Substitutions in a nanobody designed against a DUF4332 domain-containing protein

The target was a DUF4332 domain-containing protein from Candidatus Omnitrophica bacterium 4484_70.2, possibly a single domain of it: MIDPGLNFFIKELVHYLKVEKVKELIEKDLDLVEYVKSKYGVWMGIVMGFLAGKPHLLQQLKNITTSDLLKMIKETRPDIYKVLETDKGKKWIEKQDLSKFFQF

The starting nanobody, numbered sequentially along its chain, was: EVQLQESGGGLVQAGGSLRLSCAASGSISSLDIVGWYRQAPGKQREVVAVIFSRGGTEYVDSVKGRFTISRDNAKNTVYLQMNSLKPEDTAVYYCNVHFPEDDVRQEWGKGTLVTVSS

Modelled complex:
Amino acid sequence: MIDPGLNFFIKELVHYLKVEKVKELIEKDLDLVEYVKSKYGVWMGIVMGFLAGKPHLLQQLKNITTSDLLKMIKETRPDIYKVLETDKGKKWIEKQDLSKFFQF
Amino acid sequence: EVQLQESGGGLVQAGGSLRLSCAASGSISSLDIVGWYRQAPGKQREVVAVIFSRGGTEYVDSVKGRFTISRDNAKNTVYLQMNSLKPEDTAVYYCNVHFPEDDVRQEWGKGTLVTVSS
């Protein structure tokens, strides 16, 4: 079960993603985490500032599964979810190391 | 472009209250991320409170239940209501706006000093 605070932060980030960029990342087999860090680094810093004193949330974040992420995307961005449920999208998302989002 | 000016700082006794205001020179939209940060002497600047673009708020644990962030978009103003102040809250407080369509773009205020005496 994902803590509501983590769910909120992740859904905020998913809200800013553009479906055409996700399609490009899948097609070119590019790293999602590196893209997000390069594009939304300030936002990532804000989130990490709140999480720094909450090690239980950091541990939960490191344990987030692809299934957890896909559920959150389906709830907020069904357009992106549709792209990710393709065979190519599924293979691409399974390659992603989501623990890298919040490494110090 | 957008310039931010904080006001409302000052000297207050422990247990007291202050309300900080941050006036923006240009429009801030409901999609922009607004927040308050603080820097105590000899320490790094830390986040205090943020309103995210979806309207959700987050607070650092040390101020939860005591501080409230709010915004009035019609007035281009962000507020921080600080209650039950402690000497540990002494810092320069900075307003910040982050523009999510351009992650490298953010604007900072010049800061307002809050001193909490015991």

All structures and effects on binding described here were computed, not measured.

Round 1. With R54N in place, the binder was predicted to bind the target less well. Arg54, in CDR2, had made a salt bridge and a backbone hydrogen bond to the target's Glu12, and lay against both Glu12 and His15. Asparagine is shorter and uncharged, so losing that reach and charge is a reasonable explanation, although the variant could not be placed reliably on the target. The starting design remained the baseline.

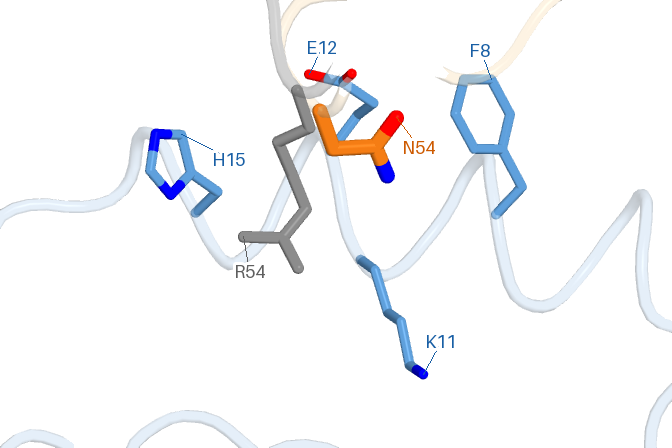
R54N beside the target's Phe8, Lys11, Glu12 and His15, with the old side chain in gray, the new one in orange and target residues in blue. The close-ups each come from a single predicted structure, whose polar contacts are dashed; only those that persist from model to model count as bonds in the text.

Round 2. With R54K and E58D together, predicted affinity decreased, and neither was kept. Lysine preserves the charge at binder position 54 but lacks arginine's broad, flat guanidinium group. Aspartate likewise preserves the charge of CDR2's Glu58, while shortening a side chain that had rested on the target's Phe9 and Phe50. No dependable pose emerged, and either substitution could have been responsible.

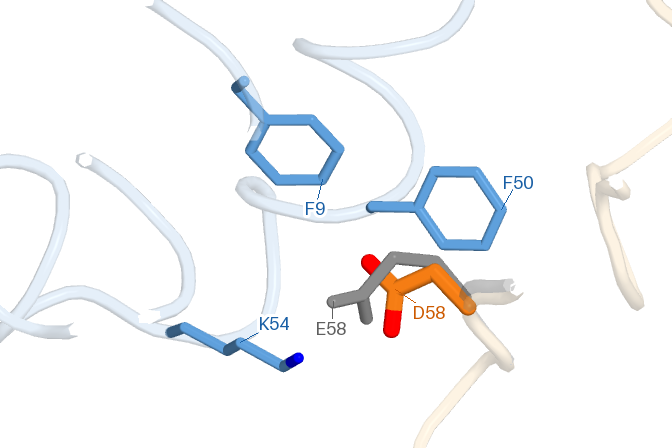
E58D laid onto the baseline's pose, near the target's Phe9, Phe50 and Lys54.

Round 3. Introducing S53W and D103N lowered the computed affinity, so the baseline stood. Ser53 in CDR2 had hydrogen-bonded to the target's Glu12 and Tyr16, and tryptophan would replace its small hydroxyl with a bulky ring system. Asp103 in CDR3 had leaned on the target's Lys39, and asparagine would remove its charge. Crowding at position 53 seems plausible, but the pose was uncertain and the two effects could not be separated.

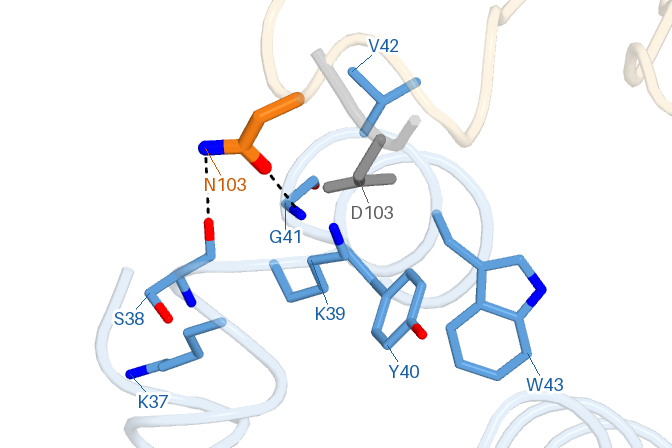
D103N beside the target's stretch from Lys37 to Trp43, including Lys39.

Round 4. Here is what V50H and D103I did in the prediction: they reduced affinity. Val50 in CDR2 had sat against the target's Ile46 and Phe50, a greasy surface likely to suit valine better than a larger, polar histidine. Isoleucine meanwhile removed the binder's acidic group near the target's Lys39. Without a trustworthy pose, neither explanation could be confirmed, and the pair was dropped.

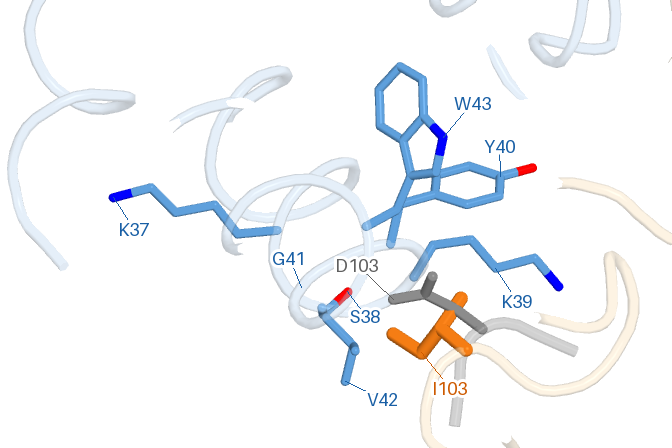
D103I with the target's Lys39 and its neighbours from Lys37 to Trp43.

Round 5. When I33V and H98W were introduced into the baseline, predicted binding improved greatly. His98 in CDR3 had packed against the target's Val42 and Trp43; tryptophan kept these contacts and extended to Tyr16 and Tyr40. CDR1 position 33 stayed peripheral, with isoleucine grazing the target's Tyr16 and Trp43 and valine grazing Tyr16 and Ile46. The binder's Phe52 lost its packing against the target's Trp43. The contacts suggest that the larger indole filled an aromatic patch more fully, although H98W was not tested alone. Both substitutions entered the baseline.

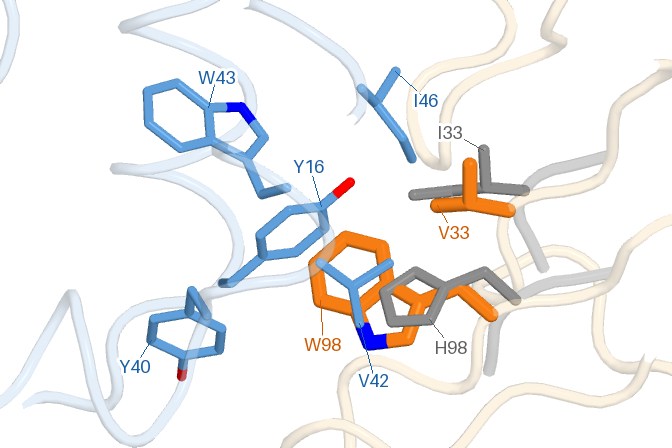
H98W and I33V among the target's Tyr16, Tyr40, Val42, Trp43 and Ile46.

Round 6. With G56T in place, the binder was expected to bind more weakly. Gly56 in CDR2 had only brushed the target's Phe8, and threonine packed against it properly. However, the binder's Ser53 lost its backbone hydrogen bond to the target's Glu12 and its packing against Tyr16. I would infer that a branched side chain disturbed a loop that relied on glycine's flexibility, costing more than the new contact supplied. Gly56 stayed.

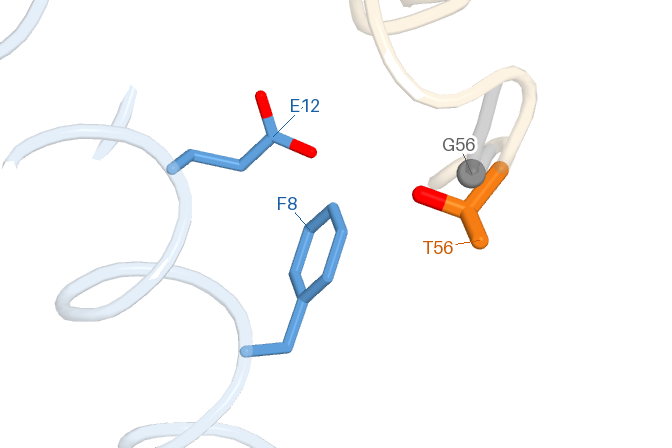
G56T next to the target's Phe8 and Glu12.

Round 7. With R54G and W98H combined, predicted affinity fell sharply and the binder had no convincing placement. Glycine removed the arginine side chain that had paired with the target's Glu12 and lain against His15. Returning to histidine at binder position 98 presumably gave up the wider contact with the target's Tyr16 and Tyr40. Both changes trimmed well-engaged side chains, and their shares of the loss were unknown. Neither was kept.

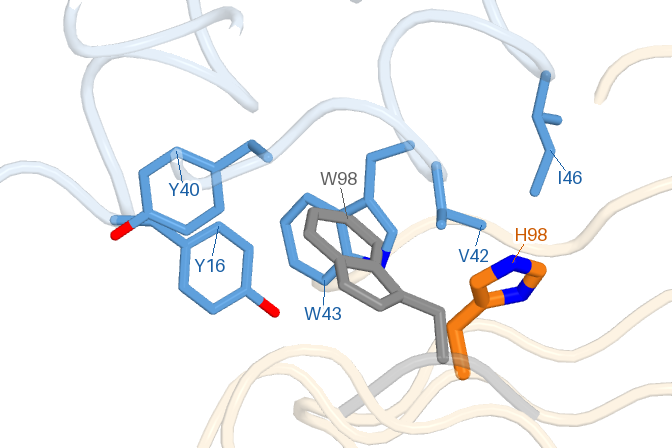
W98H facing the target's Tyr16, Tyr40, Val42, Trp43 and Ile46.

Round 8. Introducing W98V and V104I decreased the modelled affinity substantially, leaving the baseline unchanged. Valine is hydrophobic, but seems too small to span the target's Tyr16, Tyr40, Val42 and Trp43 as Trp98 had. Val104 in CDR3 had rested on the target's Val42, and isoleucine adds only a methyl group. I would suspect the missing indole first, though the pair gave no reliable pose in which to check.

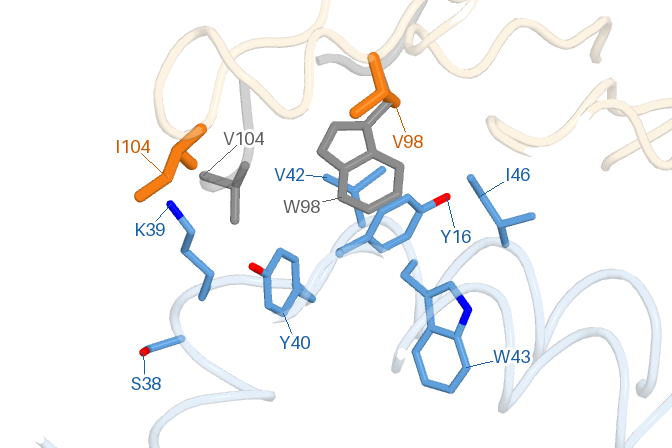
W98V and V104I laid onto the baseline's pose, near the target's Tyr16, Tyr40, Val42 and Trp43.

Round 9. The effect of F52Y and P100L was a large drop in predicted affinity, and both were discarded. Phe52 in CDR2 had been nestled among the target's Phe8, Phe9, Glu12, Ile46 and Phe50, where an added hydroxyl might be hard to accommodate. Pro100 had lain against the target's Tyr16, and leucine would remove its restraint on the CDR3 backbone. Either could explain why no well-defined complex was found.

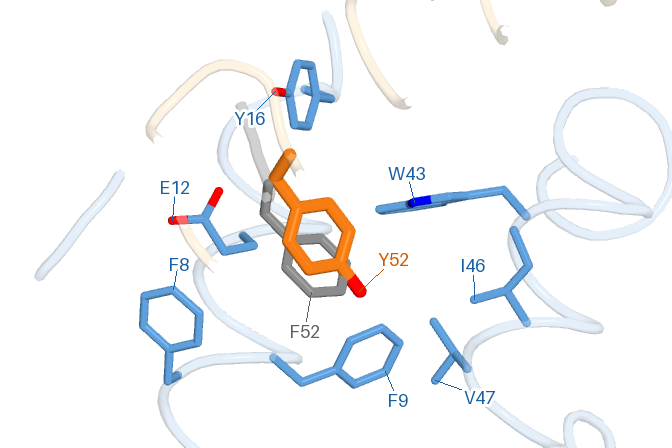
F52Y surrounded by the target's Phe8, Phe9, Glu12, Tyr16, Trp43, Ile46 and Val47.

Round 10. When E58W and Q106S were introduced, computed binding was much weakened. The binder's Glu58 had packed against the target's Phe9 and Phe50; tryptophan might seem a natural partner for those rings, but may have been too bulky. Gln106 in CDR3 had reached the target's Val42, which serine would probably fall short of. The pose was too uncertain to distinguish these possibilities, and the baseline was retained.

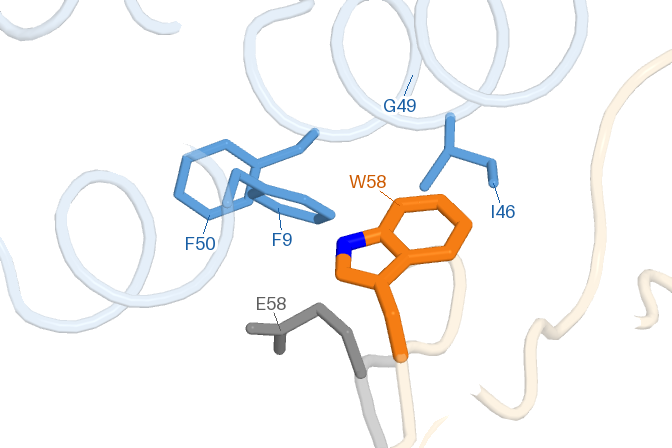
E58W beside the target's Phe9, Ile46, Gly49 and Phe50.

Round 11. With G56V and P100A in place, the binder was predicted to bind far less well, with no credible pose. Valine put a branched side chain at binder position 56, next to the target's Phe8, as threonine had in round 6. Alanine removed the proline ring that had rested on the target's Tyr16. Both could have altered loop shape, so the result did not isolate Pro100. Neither was carried forward.

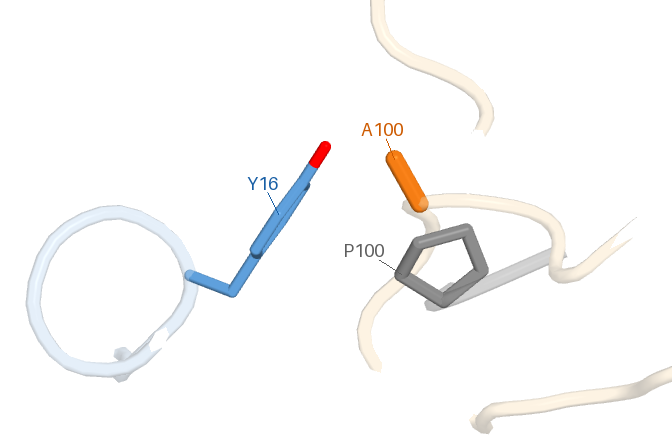
P100A opposite the target's Tyr16.

Round 12. With L31E, predicted affinity increased. Leu31 in CDR1 had made only glancing contact with the target's His15, whereas glutamate formed a hydrogen bond to it. The binder's Arg54 also gained packing against the target's Lys11, while Ser53 lost its packing against Tyr16. As a lone substitution, L31E could take the credit, probably because it gave the imidazole a polar partner. It joined the baseline.

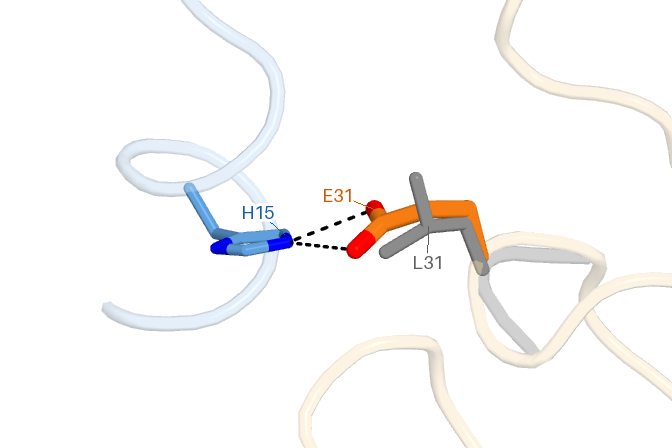
L31E alongside the target's His15.

Round 13. Introducing R54F and Y59M greatly reduced the expected affinity, and the baseline stayed. Arg54 had been lying along the target's Lys11, Glu12 and His15, with a backbone hydrogen bond to Glu12. Phenylalanine offers bulk, but no polar group for this charged surface. Tyr59 in CDR2 had scarcely reached the target's Phe50, which makes position 54 the likelier cause, although the pose was unresolved and methionine could have contributed.

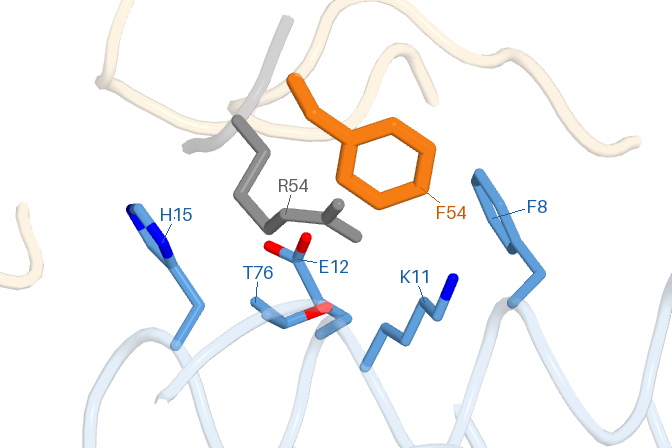
R54F near the target's Phe8, Lys11, Glu12, His15 and Thr76.

Round 14. The effect of E58K and D103P was to raise predicted affinity, and both joined the baseline. Lys58 packed against the target's Phe8, Phe9 and Phe50, just as Glu58 had in the preceding baseline. A cation generally suits aromatic faces better than a carboxylate, but the contacts showed no difference. Asp103 had by now only skimmed the target's Ser38 and Lys39, whereas proline settled against Lys39 and Tyr40. The binder's Ser53 regained a hydrogen bond and packing with the target's Tyr16, while Val104 lost its packing against Val42. The gain belonged to the pair.

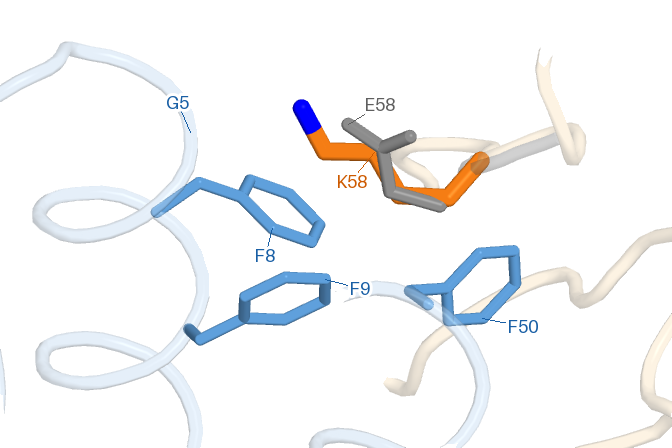
E58K beside the target's Gly5, Phe8, Phe9 and Phe50.

Round 15. When F52L was introduced into the baseline, modelled binding was weakened. Leucine kept the contacts with the target's Phe8, Phe9 and Glu12 and picked up Trp43, but lost Ile46 and Phe50. The smaller aliphatic side chain apparently could not bridge this hydrophobic site as the ring had. The binder kept Phe52.

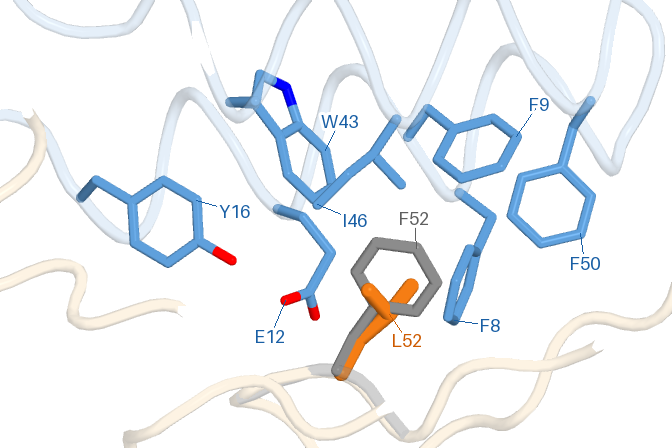
F52L among the target's Phe8, Phe9, Glu12, Tyr16, Trp43, Ile46 and Phe50.

Round 16. With F52W and P103T in place, the binder was predicted to bind about as well as before. Tryptophan retained all of Phe52's contacts and added the target's Trp43, while threonine packed against the target's Lys39 and Tyr40 as proline had. Both seemed tolerated, although opposing effects could have cancelled. The baseline was left as it was.

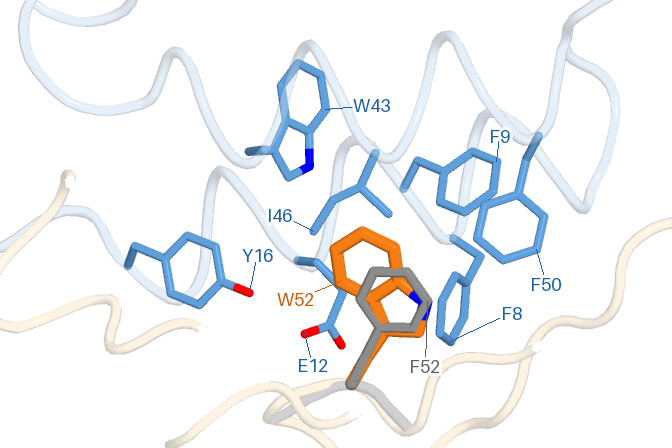
F52W with the target's Phe8, Phe9, Glu12, Tyr16, Trp43, Ile46 and Phe50.

The best design came from round 14 and carried L31E, I33V, E58K, H98W and D103P. It had a confidently modelled interface and was predicted to bind far better than the starting nanobody.

Its sequence was: EVQLQESGGGLVQAGGSLRLSCAASGSISSEDVVGWYRQAPGKQREVVAVIFSRGGTKYVDSVKGRFTISRDNAKNTVYLQMNSLKPEDTAVYYCNVWFPEDPVRQEWGKGTLVTVSS

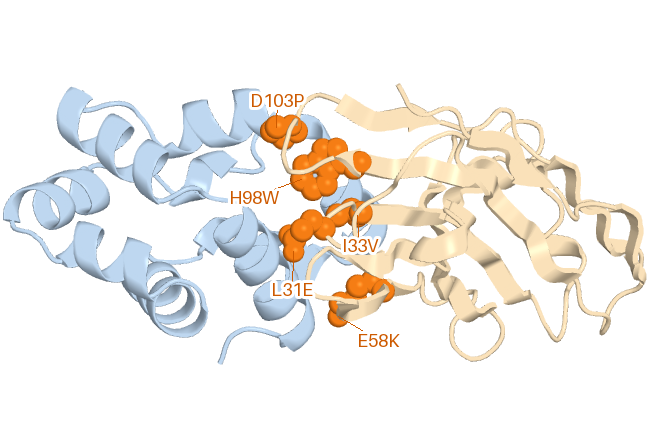
The whole final complex, with the target in pale blue, the binder in pale orange and side chains that differ from the start as orange spheres.

The predictions favored a binder with large aromatic side chains on two neighbouring, mostly helical patches of the target. Phenylalanine at binder position 52, or possibly tryptophan, spanned the target's Phe8, Phe9, Ile46 and Phe50, with the binder's Val47, Val50 and a long, slender side chain at 58 also covering Phe50. Tryptophan at binder position 98 covered the target's Tyr16, Tyr40, Val42 and Trp43, with Pro100 against Tyr16 and proline, or perhaps threonine, at 103 against Lys39 and Tyr40.

Around these patches, the predictions favored matched polar partners: the binder's Arg54 for the target's Glu12, Ser53 for Glu12 and Tyr16, and Glu31 for His15. The binder's Asp61 and Glu101 formed salt bridges with the target's Lys54 and Lys18, respectively, but were never varied.

The clearest things to avoid in the binder, judging by single substitutions, were asparagine in place of Arg54, threonine in place of Gly56 and leucine in place of Phe52. Paired substitutions argued less firmly against other replacements of Arg54, shrinking Trp98, replacing Pro100, added polarity at 50 or 52, and extra bulk at 53, 56 or 58.